# A Helical Minibinder for a Nucleotidyl Transferase Domain

The target is a polymerase nucleotidyl transferase domain-containing protein from an Actinomycetes bacterium. The sequence used may represent one domain of it.

Target sequence: MRVLRGTADRLLPRSRRGPGVRLGRLAPSLPVPPRRVLEEIAGRFGLARVVVFGSAVRSDFGPGSDVDVLVEPEGRLGVDDVLGLRALLEDAFGRDVDLVNARFARAGVLRTAAAEGVVLYGRA

The binder is a 67-residue miniprotein with two helices.

Starting design: MSSYLSESFRNWLLEALEEFIEMIEEGRRNGESERELVAMIRRFFERVRAQGEKYLRRARRRRRRRR

The site spans a target helix carrying V79, V82, L83 and R86, a strand running from V97 to N101, and the neighboring F104 and R106. Acidic residues, including D66, E90 and D96, line one side.

Nothing here is measured in a laboratory: the structures are predicted, and every effect is judged by computation. Each variant is made from the best design so far, called the template, and compared with it. Swaps always refer to binder residues.

## Anchor points on the two helices

The first variant, E15A+R58L, scores below the starting design. In the template, E15 on helix 1 hydrogen-bonds to the backbone of target L77 and G78, while R58 on helix 2 forms a salt bridge with target E90. Neither alanine nor leucine can make such side-chain bonds. The variant has no reliable pose, so its new contacts are unknown.

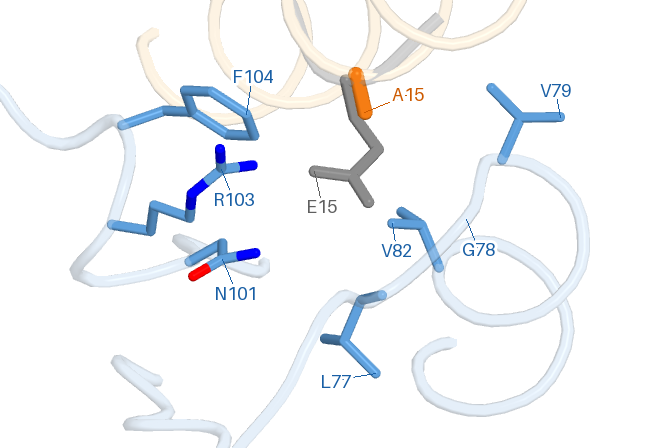
E15A is shown near target L77, G78, V79 and F104, with the old side chain in gray, the new one in orange and target residues in blue. Dashes in these pictures mark polar contacts in a single prediction; the text counts only contacts that most of the models share.

L14F+E15Y is computed to be unfavorable. Binder L14 and E15 both rest against target F104, and the swaps put two aromatic rings on this stretch of helix 1. Crowding is plausible, as is the loss of the glutamate's hydrogen bonds, but the model cannot place the binder with confidence.

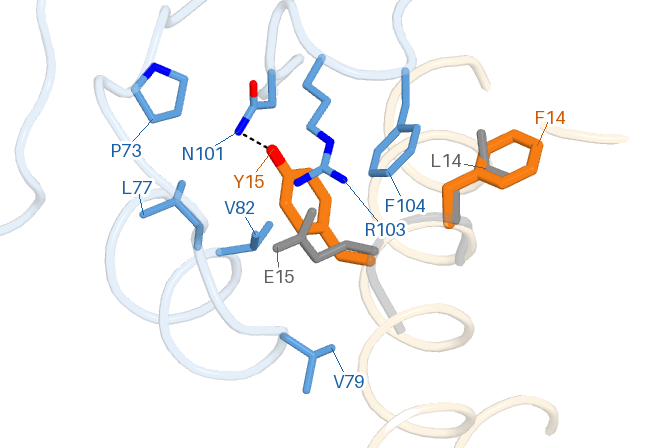
L14F+E15Y is shown with target L77, V79, V82 and F104.

The pair E7F+A16M is predicted to be damaging. Binder E7 lies against target V100 and V109 and makes both a salt bridge and a backbone hydrogen bond with R106. Phenylalanine can supply neither bond. Methionine adds bulk further along helix 1, where A16 only grazes target V79. No dependable pose emerges to distinguish the two effects.

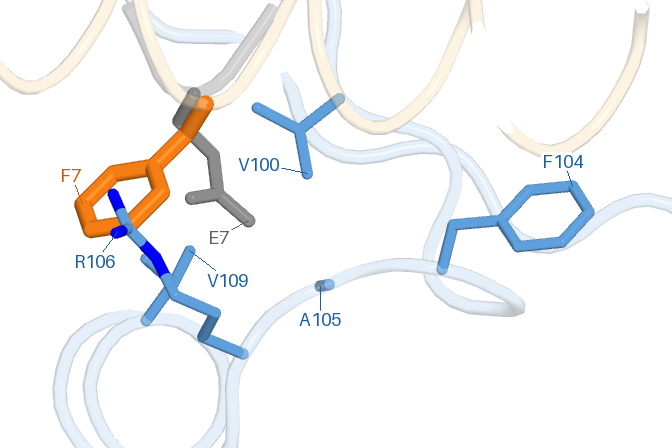
E7F, laid onto the earlier pose, is shown near target V100, R106 and V109.

E22K+Q51W also scores below the template. The first swap reverses a helix 1 charge that pairs with target R76, which would be expected to turn attraction into repulsion. The second puts a large ring on helix 2 where glutamine meets target L83. The pose is again uncertain, and the starting design remains the template.

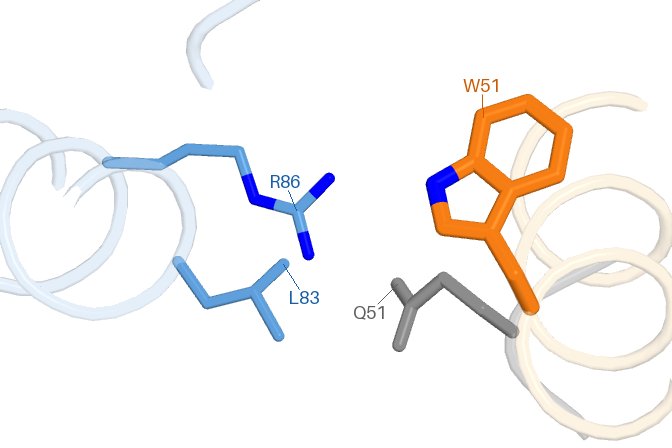
Q51W, laid onto the earlier pose, is shown beside target L83 and R86.

## The middle of helix 1

N11S+R35G is predicted to be advantageous. Binder N11 touches target V100, N101 and F104, hydrogen-bonding to the backbone of the last two. Serine gives up F104 but keeps the V100 contact and the bond to N101, so a smaller polar group may fit more easily against the strand. Position 35, on helix 2, has no lasting target contact with either residue. Binder E7 and R65 each lose a hydrogen bond, so the contacts do not fully explain the gain. Both swaps enter the template.

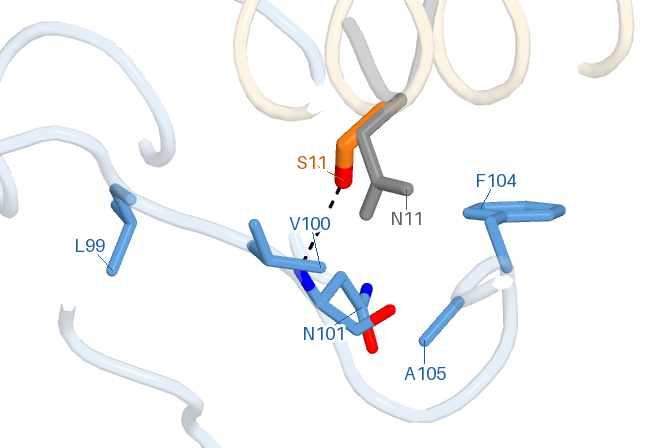
N11S is shown against target V100, N101 and F104.

For E15S+R58D, the computed effect is unfavorable. In the new template, binder E15 reaches target L77, V82 and F104 and hydrogen-bonds to N101 and the G78 backbone. Serine is probably too short to span these partners. Aspartate at position 58 would face target E90 with a like charge, although no trustworthy pose is available to confirm this.

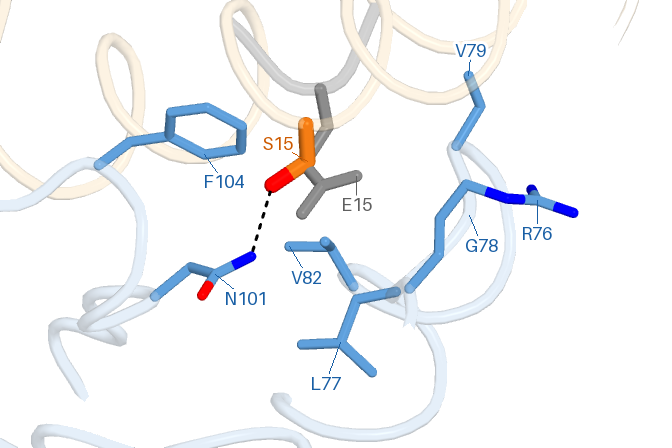
E15S is shown among target L77, G78, V82, N101 and F104.

L14Y+A16T falls far below the template, and the model finds no convincing placement. Tyrosine brings a ring and a hydroxyl to the spot where leucine meets target F104. Threonine, branched close to the backbone, suits a helix less well than the alanine beside target V79. Either could disturb helix 1, and neither is kept.

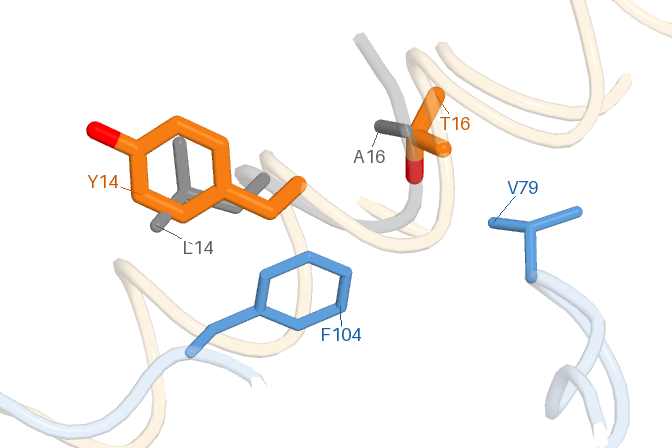
L14Y+A16T is shown with target V79 and F104.

## Helix 2 and the amino-terminal end

M1S+K54D is computed to be strongly favorable. Binder K54 on helix 2 has no steady partner, whereas D54 forms a salt bridge with target R86. An acid plausibly suits this spot, since binder R58 already holds a positive charge close to R86. Binder Q51 also gains a hydrogen bond to target D80, while W12 loses touch with L83. Position 1, in the terminal loop, makes no steady contact before or after. The new bridge is the likeliest explanation, though it is not tested alone, and both swaps are carried forward.

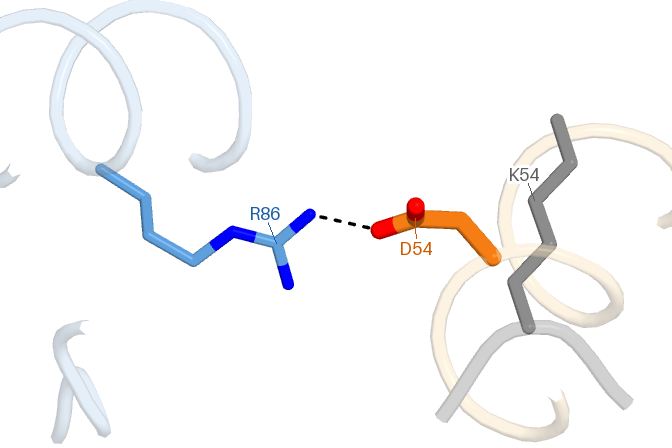
K54D is shown beside target R86.

S8A+Q51T scores above this template and replaces it. On helix 1, serine touches target D98 and L99, while alanine retains only D98. On helix 2, threonine gives up the glutamine's contact with target V79 and its bond to D80, and merely brushes L83. Meanwhile, binder Y4 settles against target F53, D68 and V109. The smaller side chains, together with alanine's preference for helices, may allow better seating overall despite fewer local contacts.

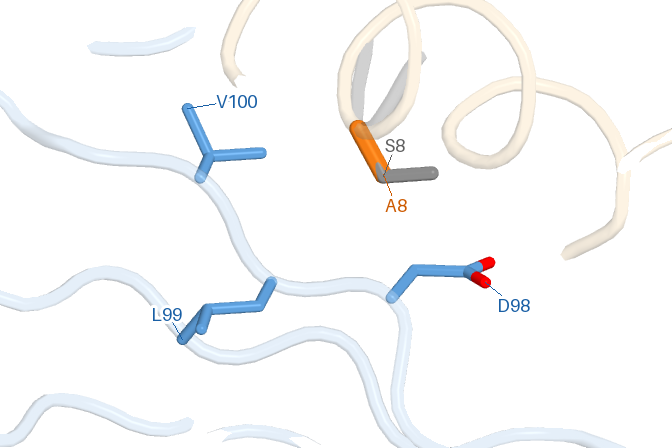
S8A is shown next to target D98, L99 and V100.

## The hydrophobic patch around target V79

W12F+E18D is predicted to be very harmful. In the template, binder W12 covers target V79, V82 and L83, and hydrogen-bonds to the V79 backbone. Phenylalanine lacks the ring NH needed for that bond and here touches only V79. D18 keeps the glutamate's contacts with target R103 and F104 and adds a salt bridge to R76. Further away, binder Y4 leaves target F53 and V109, and binder L5 loses its backbone bond to target D98.

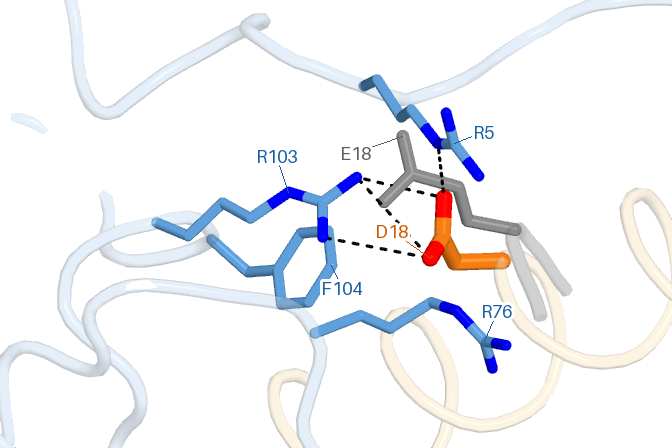
E18D is shown near target R76, R103 and F104, with the old binder laid onto the new pose.

With W12F+F44L, the design again scores far below the template. Position 44 on helix 2 has no steady target contact as either residue, though it could affect the binder's own packing. F12 again holds only target V79, and binder Y4 and L5 again lose contacts. The repeated pattern points toward the missing tryptophan.

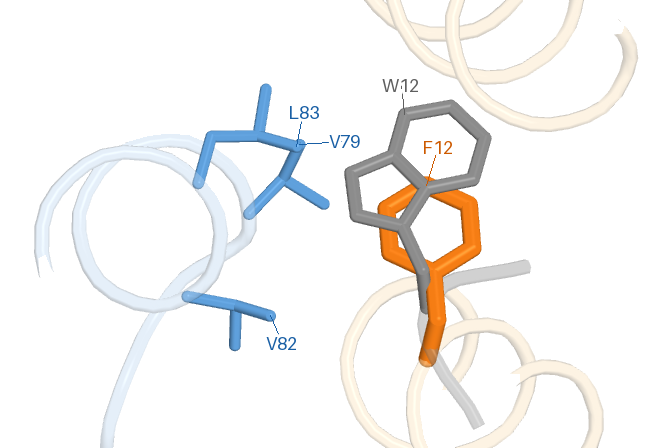
W12F is shown against target V79, V82 and L83.

W12F+E15S is computed to be unfavorable, though less severely. F12 now reaches target V79 and V82, still without the hydrogen bond. S15 only skims V82, N101 and F104, the target residues that glutamate engages, and binder Y4 loses all three of its partners. Binder E7 regains its bond to the target R106 backbone, but why shrinking two interface residues costs less here is unclear.

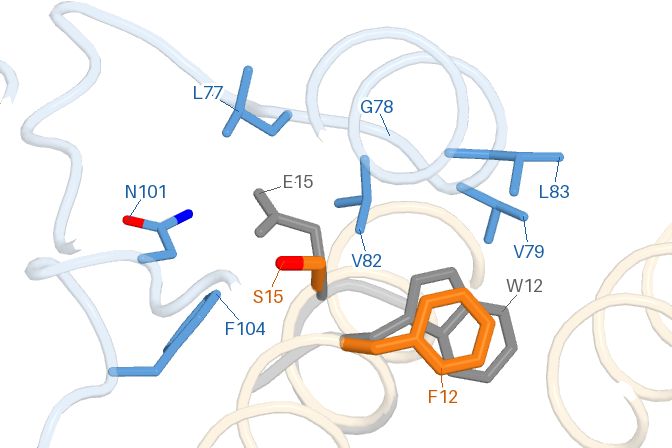
W12F+E15S is shown with target V79, V82, L83, N101 and F104.

A large predicted loss follows W12F+R60A. Position 60 on helix 2 has no steady target contact before or after. F12 touches target V79 and V82 but misses L83, and binder Y4 again lets go. Every variant containing W12F scores below the template, whatever its partner swap. This suggests that tryptophan's breadth and hydrogen bond help position the whole of helix 1, and W12 stays.

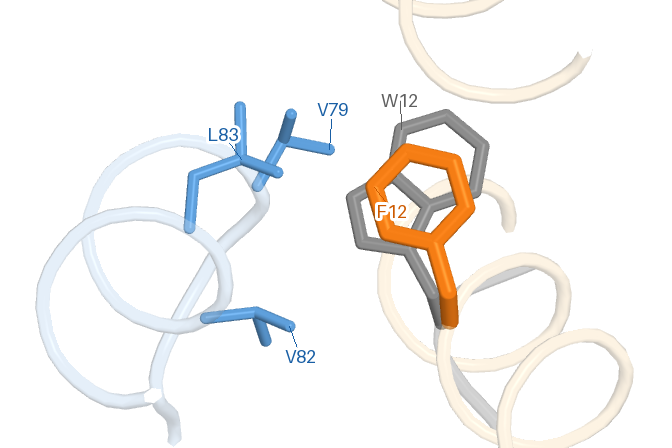
W12F is shown beside target V79, V82 and L83.

## Polar contacts around the patch

E15S+M40R is predicted to be highly damaging. Serine preserves the hydrogen bond to target N101 but loses the glutamate's contact with V82 and F104. Binder Y4 also parts from target F53, D68 and V109. Position 40 makes no steady target contact, though arginine there might unsettle helix 2. A hydrogen bond alone thus seems insufficient at position 15, where glutamate combines a polar tip with a slender stem for packing.

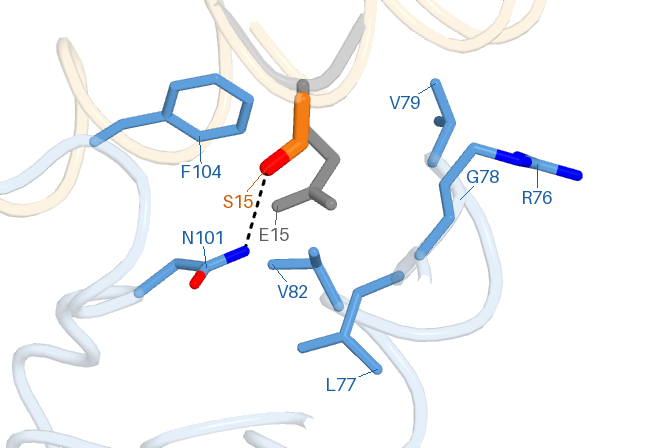
E15S is shown near target V82, N101 and F104.

S1Y+R58K scores far below the template. Binder S1 lightly touches target D68, and tyrosine finds no steady partner. K58 keeps the arginine's salt bridges to target E90 and D96, but rests against D96 instead of R86, whose like charge remains close. Arginine's flat end group may lie against R86 in a way that lysine cannot, yet these modest changes do not readily explain so large a drop.

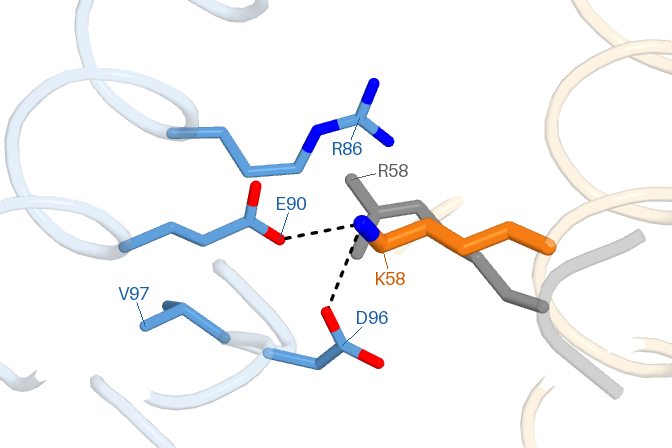
R58K is shown among target R86, E90, D96 and V97.

The computed effect of S11L+L14R is strongly unfavorable. Leucine cannot reproduce the serine's hydrogen bond to the target N101 backbone and needs more room beside V100. Arginine replaces a nonpolar contact with target F104 and brings positive charge toward target R103. These explanations remain tentative because the binder has no well-defined pose.

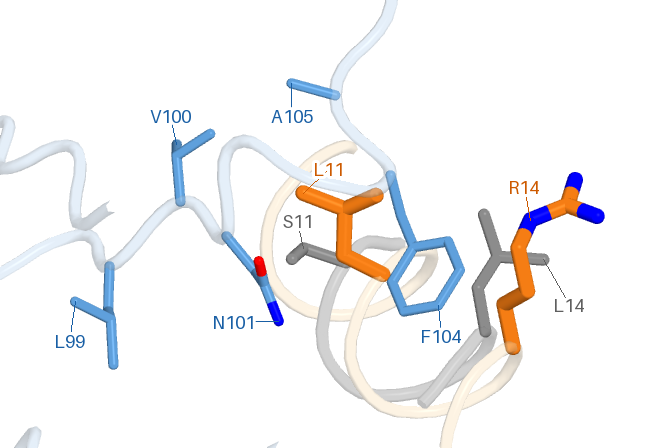
S11L+L14R is shown with target V100, N101 and F104.

E19L+E22A is predicted to be harmful. On helix 1, E19 touches target V79 and hydrogen-bonds to its backbone, while E22 pairs with target R76. Leucine instead lies against R76 and G78, and alanine hardly reaches R76. The new nonpolar contact apparently fails to repay the two lost polar interactions, so the template is unchanged.

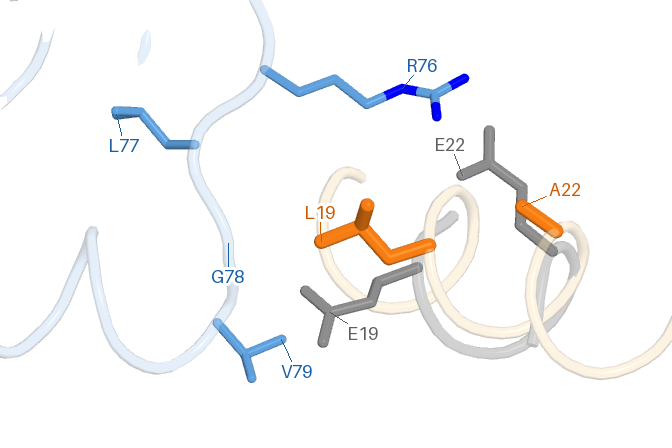
E19L+E22A is shown near target R76, G78 and V79.

## The assembled interface

The best design carries M1S+S8A+N11S+R35G+Q51T+K54D. It scores far above the starting design, and its interface is predicted with confidence.

Final design: SSSYLSEAFRSWLLEALEEFIEMIEEGRRNGESEGELVAMIRRFFERVRATGEDYLRRARRRRRRRR

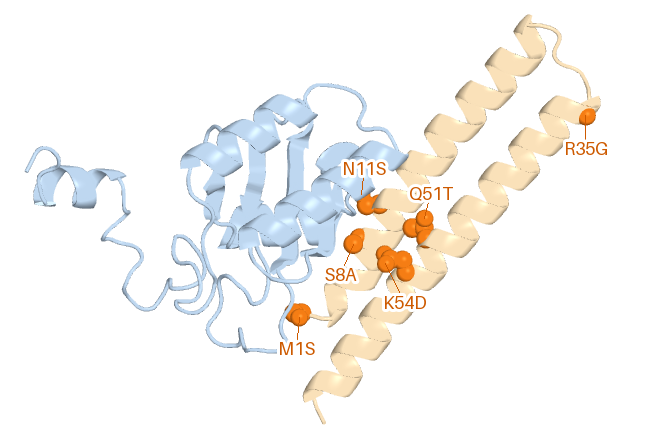
The final complex is shown with the target in pale blue, the binder in pale orange and the side chains that differ from the start as orange spheres.

## What the target wants from a binder

Because the swaps come in pairs, preferences at single positions are inferences. On helix 1, the predictions favor tryptophan at position 12, covering target V79, V82 and L83 and bonding to the V79 backbone. They favor leucine at 14 and glutamate at 15 against target F104, with the glutamate also reaching N101. Small residues suit the approach to the target strand: alanine at 8 and a hydrogen-bonding serine at 11. Alanine also suits position 16, and the best design seats Y4 against target F53, D68 and V109.

Around this center, the predictions favor complementary charge. Binder E7, E18, E22 and D54 meet target R106, R103, R76 and R86, respectively, while binder E19 bonds to the target V79 backbone. Arginines at binder positions 58, 61, 62 and 65 face the acidic edge formed by target D66, E90, D96 and D98. A compact threonine serves at position 51.

The predictions argue against adding bulk at positions 11, 14, 16 and 51, shrinking W12, replacing E15 or R58, and removing or reversing the paired charges. Even conservative swaps, such as tryptophan to phenylalanine or arginine to lysine, appear only in variants predicted to fare worse.